# Side-chain changes in an antibody Fv modelled against a Marinagarivorans porin

An arginine projects from a helix of the target, an OmpA-OmpF porin (OOP family) from Marinagarivorans, represented here by what may be a single domain. In the starting model it formed a salt bridge with the light chain (LC) of an antibody Fv, while the heavy chain (HC) covered the neighbouring polar residues. All structures and changes in binding came from computation, not measurement.

Target sequence: MNYVSINGERYEKRLLDLATTYTTGRGEGELSKKEVLSLITCAKDGMSVTEPELKTLYFIRQNFNFSRAAIELFDAQMLTL

Starting Fv: VH: QVQLKQSDAELVKPGASVKISCKASGYTLIGVLMHWVKQKPEQGLDWIGYINMGTGYTKYNEKFKDKVTLTADKSSSTASMHLNSLTSEDSAVYFCKRIFVPPDYWGQGTTLTVSS VL: DILMTQSHKFMSTSVGDRVSITCKASQDISYLLAWYQQKPGRSPKVLIYSASTRYTGVPDRFTGSGSGTDFTLTISNVQSEDLTDYFCQQDLNQLDTFGVGTKLELK

Here is the predicted structure of the unmutated complex.
């Protein structure tokens, strides 16, 4: 219910939907620092970050545009798992 | 299954231009980046840049920004790389690749030979 | 540009051995390093990403370690199919660069 299957792999639908929304609206089509914080907060929502959440965050990192400040923040946040 | 099929090998003259294509089949996600990589024989890999297949946004390695133009056709799920003003230094195998989260997917490579 | 240096272009080893391939970055790239394997005539395959995370299906004998500027790919119990090329790659700020590669050869 909370997953999207892509090529046999499961990804967190909520995180993919947020990233898609953040990059298809107004602006440059890039994730901003604020939007990165929102993604990370969504992944950490009350619980430890799950393996599907980590995999999805990595997918987003590799497949979506980020501002320079945003990618720096994202990578710093990923270290805190 | 996701597959990346690249156009056939090319033999071209110095000064010419060429277009190398990469067709994705299986899945296409909005916001998915297609990367391009150059490999000369017995040498390492050079990252050329990427194109966002959904939006058309590009990012280039500074080394290639005057040599390469990346485009995407969403309707055919095809990315293309245009190389201009060819010299012998452009002779290489060129790969497209995508990352889904393990494993990543690479096209089979397109050999470009620039010969006077 | 971030230069990725693999100090040994060639390394000799034997089946069953343990070998370590190194990669040095010209500046701090945190954990943002991947290791690729490439067999002759084939496209590269990723083995390790985020410095130490093994891709699904990659044998346990492949181990990535390091952070910052110094990174190591260790192959324990080398198999004959492991005698091929290995590249490191950084992607700090989504601006990729690769090492020139290290070829493992039979001693």
């Amino acid at each position: 219910m909370n997953y999207v299957s892509i090529n046999g792999e499961r990804y967190e639908k909520r995180l993919l939907d947020l990233a898609t929304t953040y990059t298809t609206g107004r602006g440059e089509g890039e994730l901003s620092k604020k939007e990165v914080l929102s993604l990370i907060t969504c992944a950490k929502d009350g619980m430890s970050v799950t393996e599907p959440e980590l995999k999805t965050l990595y997918f987003i990192r590799q497949n979506f545009n980020f501002s320079r400040a945003a990618i720096e923040l994202f990578d710093a946040q990923m270290l805190t798992l | 299954q996701v597959q990346l099929k690249q156009s056939d090998a090319e033999l071209v003259k110095p000064g010419a231009s060429v277009k190398i294509s990469c067709k994705a089949s299986g899945y296409t996600l909005i916001g998915v980046l297609m990367h391009w990589v150059k490999q000369k024989p017995e040498q390492g890999l050079d990252w050329i840049g990427y194109i966002n297949m959904g939006t058309g946004y590009t990012k280039y390695n500074e080394k290639f920004k005057d040599k390469v133009t990346l485009t995407a056709d969403k309707s055919s799920s095809t990315a293309s790389m245009h190389l201009n003003s060819l010299t012998s230094e452009d002779s290489a195998v060129y790969f497209c690749k995508r990352i889904f989260v393990p494993p990543d997917y690479w096209g089979q490579g397109t050999t470009l030979t620039v010969s006077s | 540009d971030i230069l990725m240096t693999q100090s040994h272009k060639f390394m000799s080893t034997s089946v069953g051995d343990r070998v370590s391939i190194t990669c040095k970055a010209s500046q701090d790239i945190s954990y943002l390093l991947a290791w690729y394997q490439q067999k002759p005539g084939r496209s590269p395959k990723v083995l390790i990403y985020s410095a130490s995370t093994r891709y699904t299906g990659v044998p346990d004998r492949f181990t990535g370690s390091g952070s910052g500027t110094d990174f190591t790919l260790t192959i324990s119990n080398v198999q004959s199919e492991d005698l091929t090329d290995y590249f490191c790659q950084q992607d700090l700020n989504q601006l990729d660069t690769f090492g020139v590669g290290t070829k493992l050869e039979l001693k």

Antibody residues are marked HC or LC and numbered sequentially along each chain; unmarked residues belong to the target. Each mutant was built on, and compared with, the best design so far, called the template.

## HC I99L and LC Y31R

HC I99, in CDR-H3, lay against Q62 and hydrogen-bonded to N63 through its backbone, while LC Y31, in CDR-L1, rested on L79. It would seem that HC I99L with LC Y31R left predicted affinity lower. The leucine preserved the isoleucine's contacts, but the arginine found no lasting partner, and HC Y50 lost its hydrogen bond to N65. A charged side chain probably suited the hydrophobic L79 poorly.

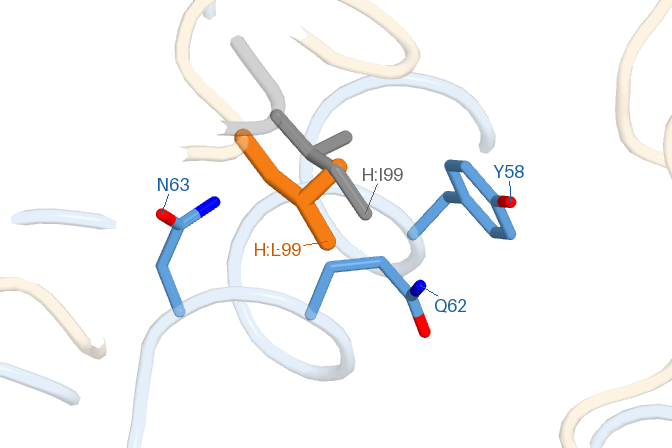
HC I99L beside Y58, Q62 and N63, with the old side chain gray, the new one orange and target residues blue. Dashes in these pictures mark polar contacts in a single prediction; a bond that most other predictions lack is treated as absent in the text.

## HC Y57I/F100L

HC Y57, in CDR-H2, touched E28 and N65, and HC F100, in CDR-H3, touched I6 and F59. Together, HC Y57I/F100L had a roughly neutral influence on modelled binding, and the template was retained. The isoleucine kept only N65 and the leucine only F59, suggesting that the longer reach of the rings added little.

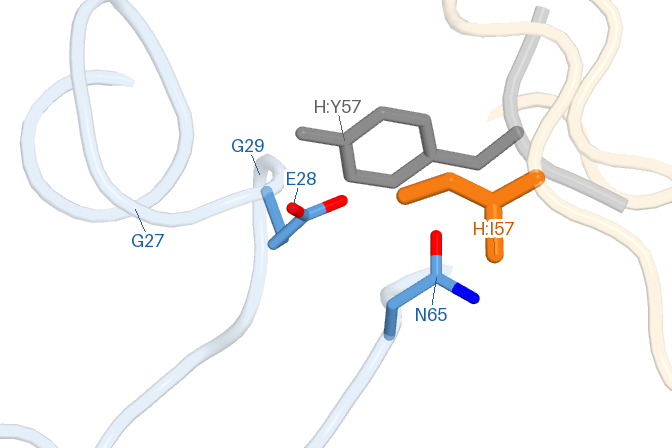
HC Y57I with G27, E28, G29 and N65.

## HC L33V/N52F

HC L33, in CDR-H1, packed against N63, and HC N52, in CDR-H2, hydrogen-bonded to N65. The modelled interface after HC L33V/N52F was plausibly far less stable. The Fv could not be placed with confidence, so new contacts were unknown. Phenylalanine cannot reproduce an amide's hydrogen bond and valine has less reach than leucine; either could have mattered.

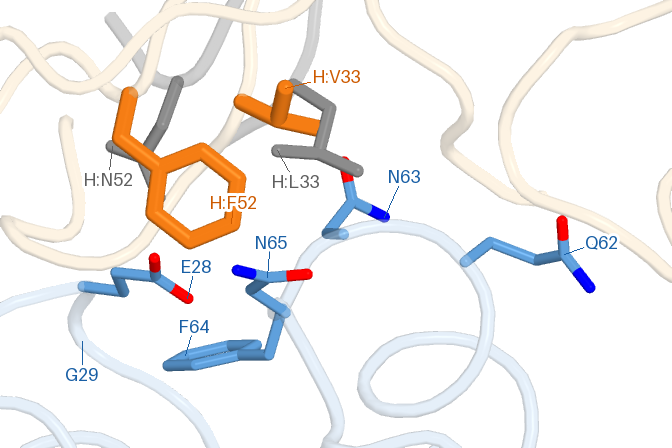
HC L33V/N52F near E28, G29 and the stretch from Q62 to N65.

## HC L33F and LC L92K

HC L33F altered the residue touching N63, and LC L92K a CDR-L3 residue with no regular partner. The predicted outcome was an improvement, and this mutant became the template. The phenylalanine spread across Q62, N63, F64 and N65, whereas the lysine only grazed R61, and HC L29 left I6. Broader coverage by the flat ring is a likely explanation, although neither change was tested alone.

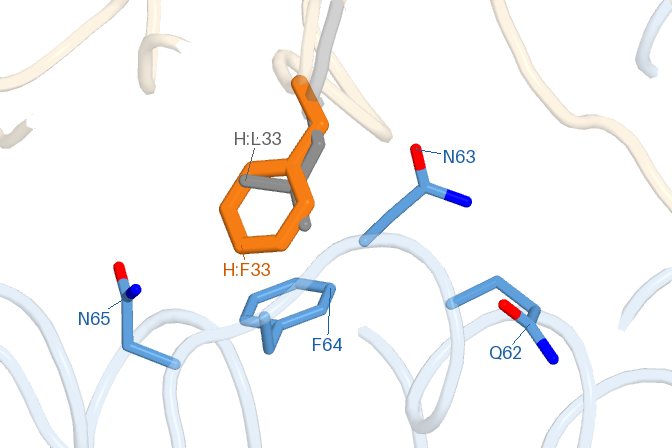
HC L33F with Q62, N63, F64 and N65.

## HC P102Y/Y105R

In CDR-H3, HC P102 touched E9, while HC Y105 lay against N7 and hydrogen-bonded to it. Following HC P102Y/Y105R, the Fv was predicted to bind more weakly. The new tyrosine reached both E9 and Y11, but the arginine scarcely met N7, and HC F33 lost Q62. These losses may have outweighed the added packing.

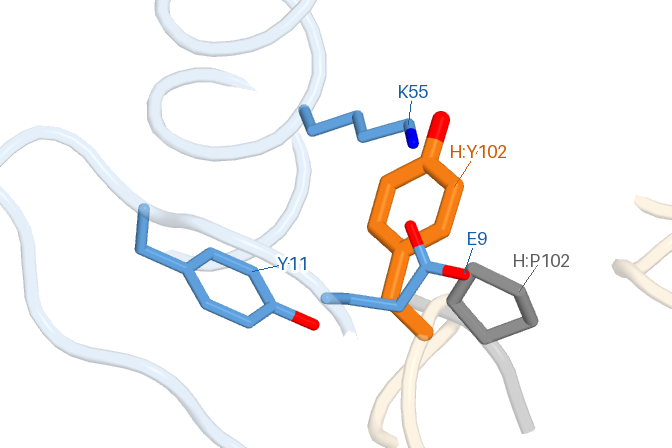
HC P102Y with E9, Y11 and K55.

## HC Y50R and LC Y31H

HC Y50, in CDR-H2, hydrogen-bonded to N65, and LC Y31 now covered M78 and L79. HC Y50R with LC Y31H seemed to leave computed affinity about where it was, so the template stood. The arginine only brushed N65, HC N52 also lost its bond there, and the histidine kept L79 alone. The contacts do not explain why these losses cost so little.

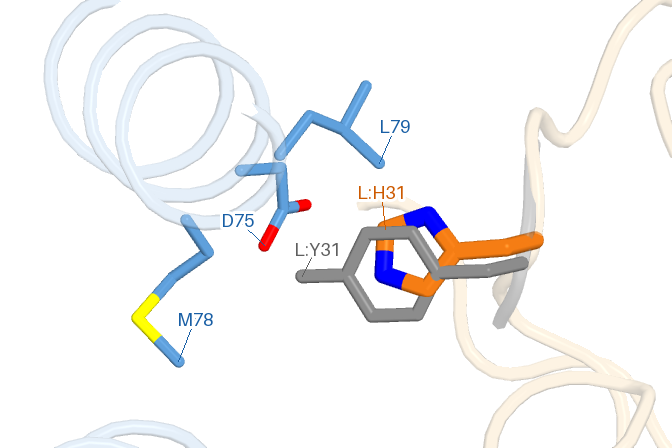
LC Y31H with D75, M78 and L79.

## HC G31W/H35Y

In CDR-H1, HC G31 made marginal contact with N63, as did HC H35 with Q62. HC G31W/H35Y strongly disfavored predicted binding, and no reliable arrangement of the complex emerged. Both changes added bulk, which may have crowded the target or reshaped the loop.

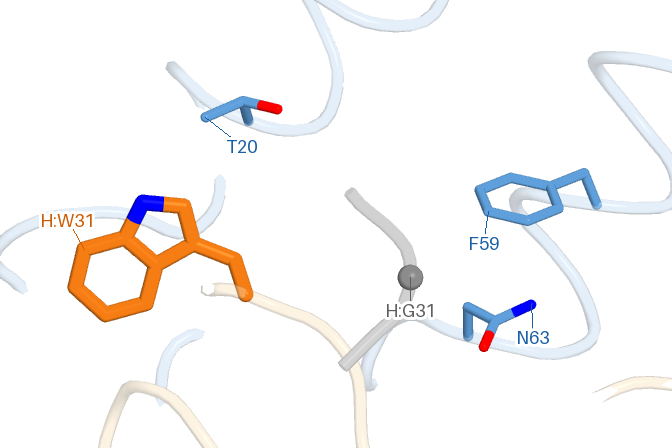
HC G31W, overlaid on the template's pose, with T20, F59 and N63.

## HC G31L/F33S

HC G31 grazed N63, beside HC F33 on the stretch from Q62 to N65. After HC G31L/F33S, the modelled interface was plausibly less stable. The leucine found room against T20 and F64. The serine hydrogen-bonded to N63 but touched nothing else, and HC N52 lost its bond to N65. The new contacts apparently did not make up for the ring's coverage.

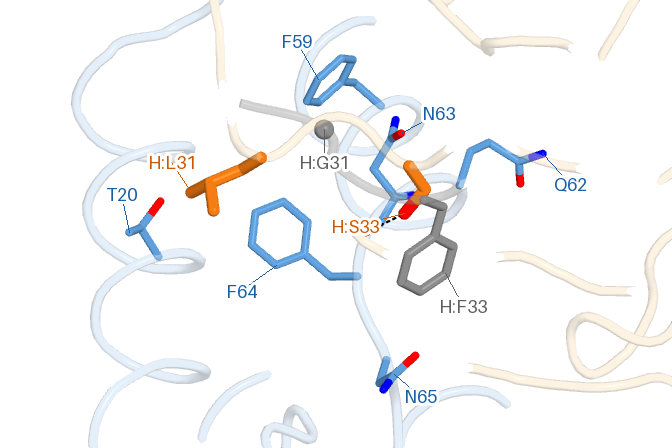
HC G31L/F33S with T20, F59 and the stretch from Q62 to N65.

## HC L29Y/P103A

HC L29Y, in CDR-H1, and HC P103A, in CDR-H3, replaced residues with no persistent target contact in the template. The computed outcome was an improvement, and both were carried forward. The tyrosine packed against I6 and F59, and HC V32 gained N63. The ring may have reached hydrophobic surface that leucine missed, though the alanine, still without a partner, could have helped by relaxing its loop.

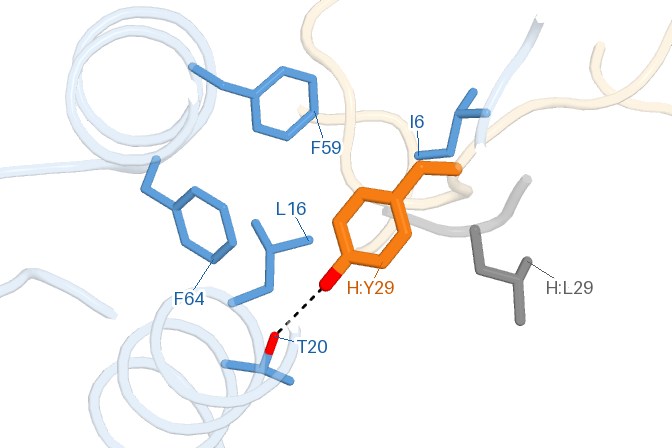
HC L29Y with I6, L16, T20, F59 and F64.

## HC G31A and LC L32R

HC G31 lightly touched N63, and LC L32, in CDR-L1, lay against D75. Following HC G31A with LC L32R, the Fv was expected to bind far more weakly, and its position was uncertain. Arginine might pair with D75, but it would also bring positive charge near R61. Alanine's size alone is an unlikely cause, since leucine had fitted there, albeit alongside HC F33S.

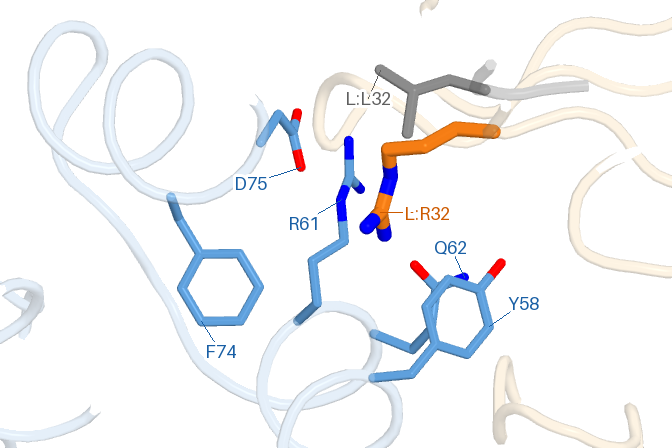
LC L32R, overlaid on the template's pose, with Y58, R61, Q62, F74 and D75.

## HC N52L and LC N93Y

HC N52 hydrogen-bonded to N65, while LC N93, in CDR-L3, touched R68 and I71. It would seem that HC N52L with LC N93Y left predicted affinity much lower. The model settled on no dependable complex. Leucine resembles asparagine in shape but lacks its polar end, and tyrosine may have been too large beside the target helix.

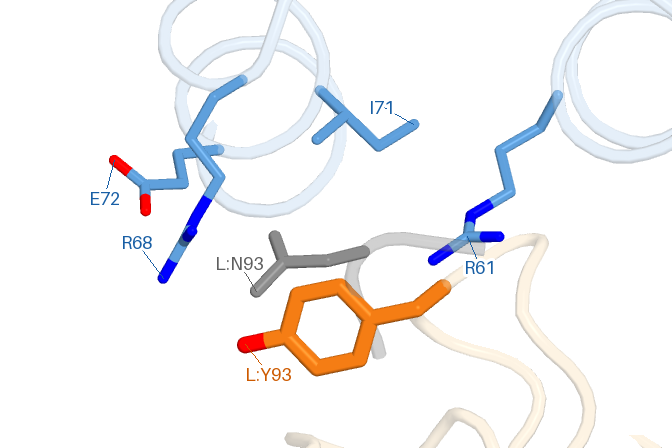
LC N93Y, overlaid on the template's pose, with R61, R68, I71 and E72.

## LC Y31F/L32H

LC Y31 rested on M78 and L79, and LC L32 on D75. LC Y31F/L32H disfavored modelled binding. The histidine added a hydrogen bond to D75, but the phenylalanine kept only L79, HC Y29 lost F59, and LC N93 lost R68. Lost packing may have outweighed the new bond; M78 alone is a doubtful cause, since the LC Y31H mutant had lost it without evident cost.

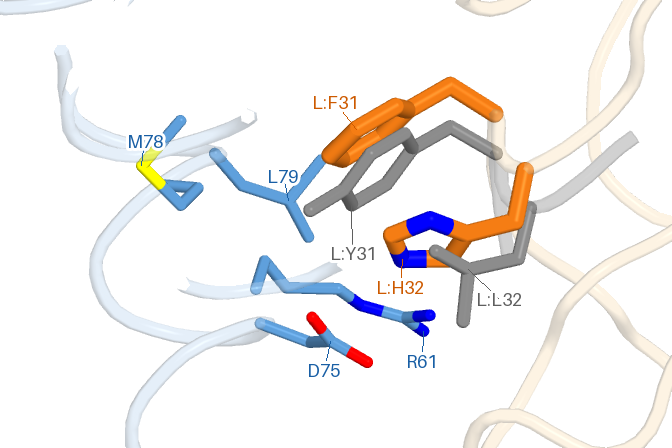
LC Y31F/L32H with R61, D75, M78 and L79.

## HC F33Y and LC Y31I

HC F33 spanned Q62 to N65, with a backbone hydrogen bond to N63, and LC Y31 covered M78 and L79. With HC F33Y and LC Y31I, the computed interface was plausibly far less stable, and no convincing placement was found. The added hydroxyl may not have fitted, or branched isoleucine may have been a poor substitute for a ring.

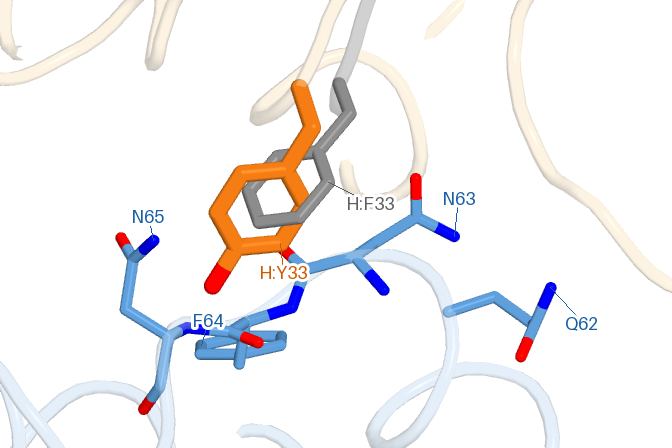
HC F33Y, overlaid on the template's pose, with Q62, N63, F64 and N65.

## HC N52D and LC D91Y

HC N52D altered a hydrogen-bond partner of N65. LC D91Y, in CDR-L3, replaced the aspartate that formed the salt bridge with R61 and hydrogen-bonded to R61 and Q62. The predicted outcome was a large decline, with no trustworthy pose. Tyrosine could not sustain the salt bridge, a likely cost, but every mutant replacing HC N52 had fared similarly, so the cause remained ambiguous.

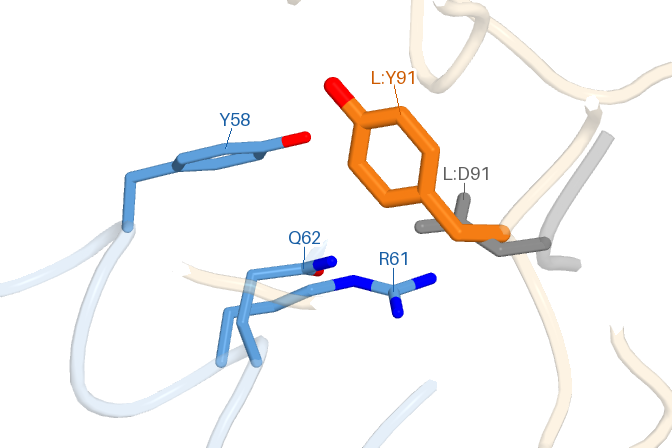
LC D91Y, overlaid on the template's pose, with Y58, R61 and Q62.

## HC T55N/P102D

HC T55, in CDR-H2, had no consistent partner, and HC P102 touched E9. Following HC T55N/P102D, the Fv was predicted to bind more strongly, and this mutant became the template. The asparagine skimmed G29 and N65, and the aspartate remained against E9 despite their like charges. HC V101 exchanged Y58 for Y11, while Y58 gained packing from HC I99 and a hydrogen bond from LC Y55. Removing proline may have let CDR-H3 resettle, with nearby K55 perhaps favoring aspartate over the tyrosine tried earlier.

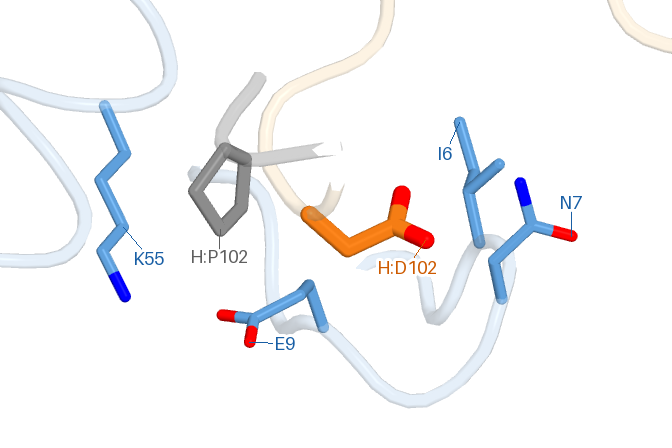
HC P102D with I6, N7, E9 and K55.

## The resulting design and what the predictions favor

The best design combined HC L29Y/L33F/T55N/P102D/P103A with LC L92K. Its interface was modelled with confidence, and its predicted binding was far better than at the start.

Final Fv: VH: QVQLKQSDAELVKPGASVKISCKASGYTYIGVFMHWVKQKPEQGLDWIGYINMGNGYTKYNEKFKDKVTLTADKSSSTASMHLNSLTSEDSAVYFCKRIFVDADYWGQGTTLTVSS VL: DILMTQSHKFMSTSVGDRVSITCKASQDISYLLAWYQQKPGRSPKVLIYSASTRYTGVPDRFTGSGSGTDFTLTISNVQSEDLTDYFCQQDKNQLDTFGVGTKLELK

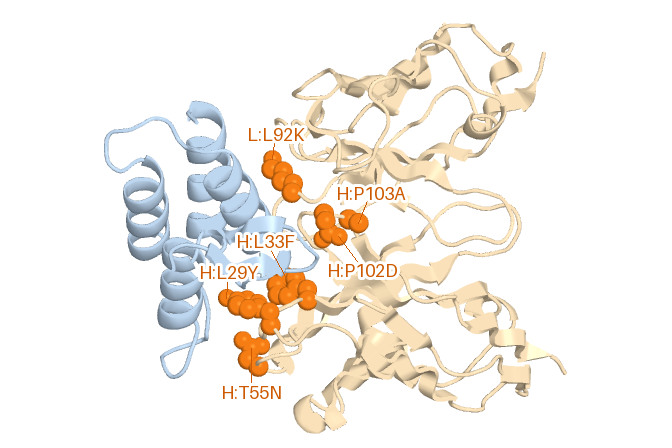
The final complex, with the target pale blue, the Fv pale orange and the changed side chains as orange spheres.

The predictions favored an interface centred on R61 to N65. There, phenylalanine at HC 33 supplied broad packing, aspartate at LC 91 paired with R61, and asparagine at HC 52 hydrogen-bonded to N65. HC I99 and LC Q94, present from the start, added hydrogen bonds to this stretch.

Hydrophobic side chains suited the flanks: phenylalanine or leucine at HC 100 against F59, tyrosine at LC 31 on M78 and L79, and leucine at LC 32. CDR-H3 met E9 and Y11 through HC V101, with aspartate favored at HC 102. Tyrosine at HC 29 accompanied a gain, although it was not among the final model's steady contacts.

The predictions argued against replacing HC G31, HC F33, HC N52 or LC D91, against arginine at LC 31 or LC 32, and against trading packing for an extra hydrogen bond. Because changes always came in pairs, each of these preferences remains an inference.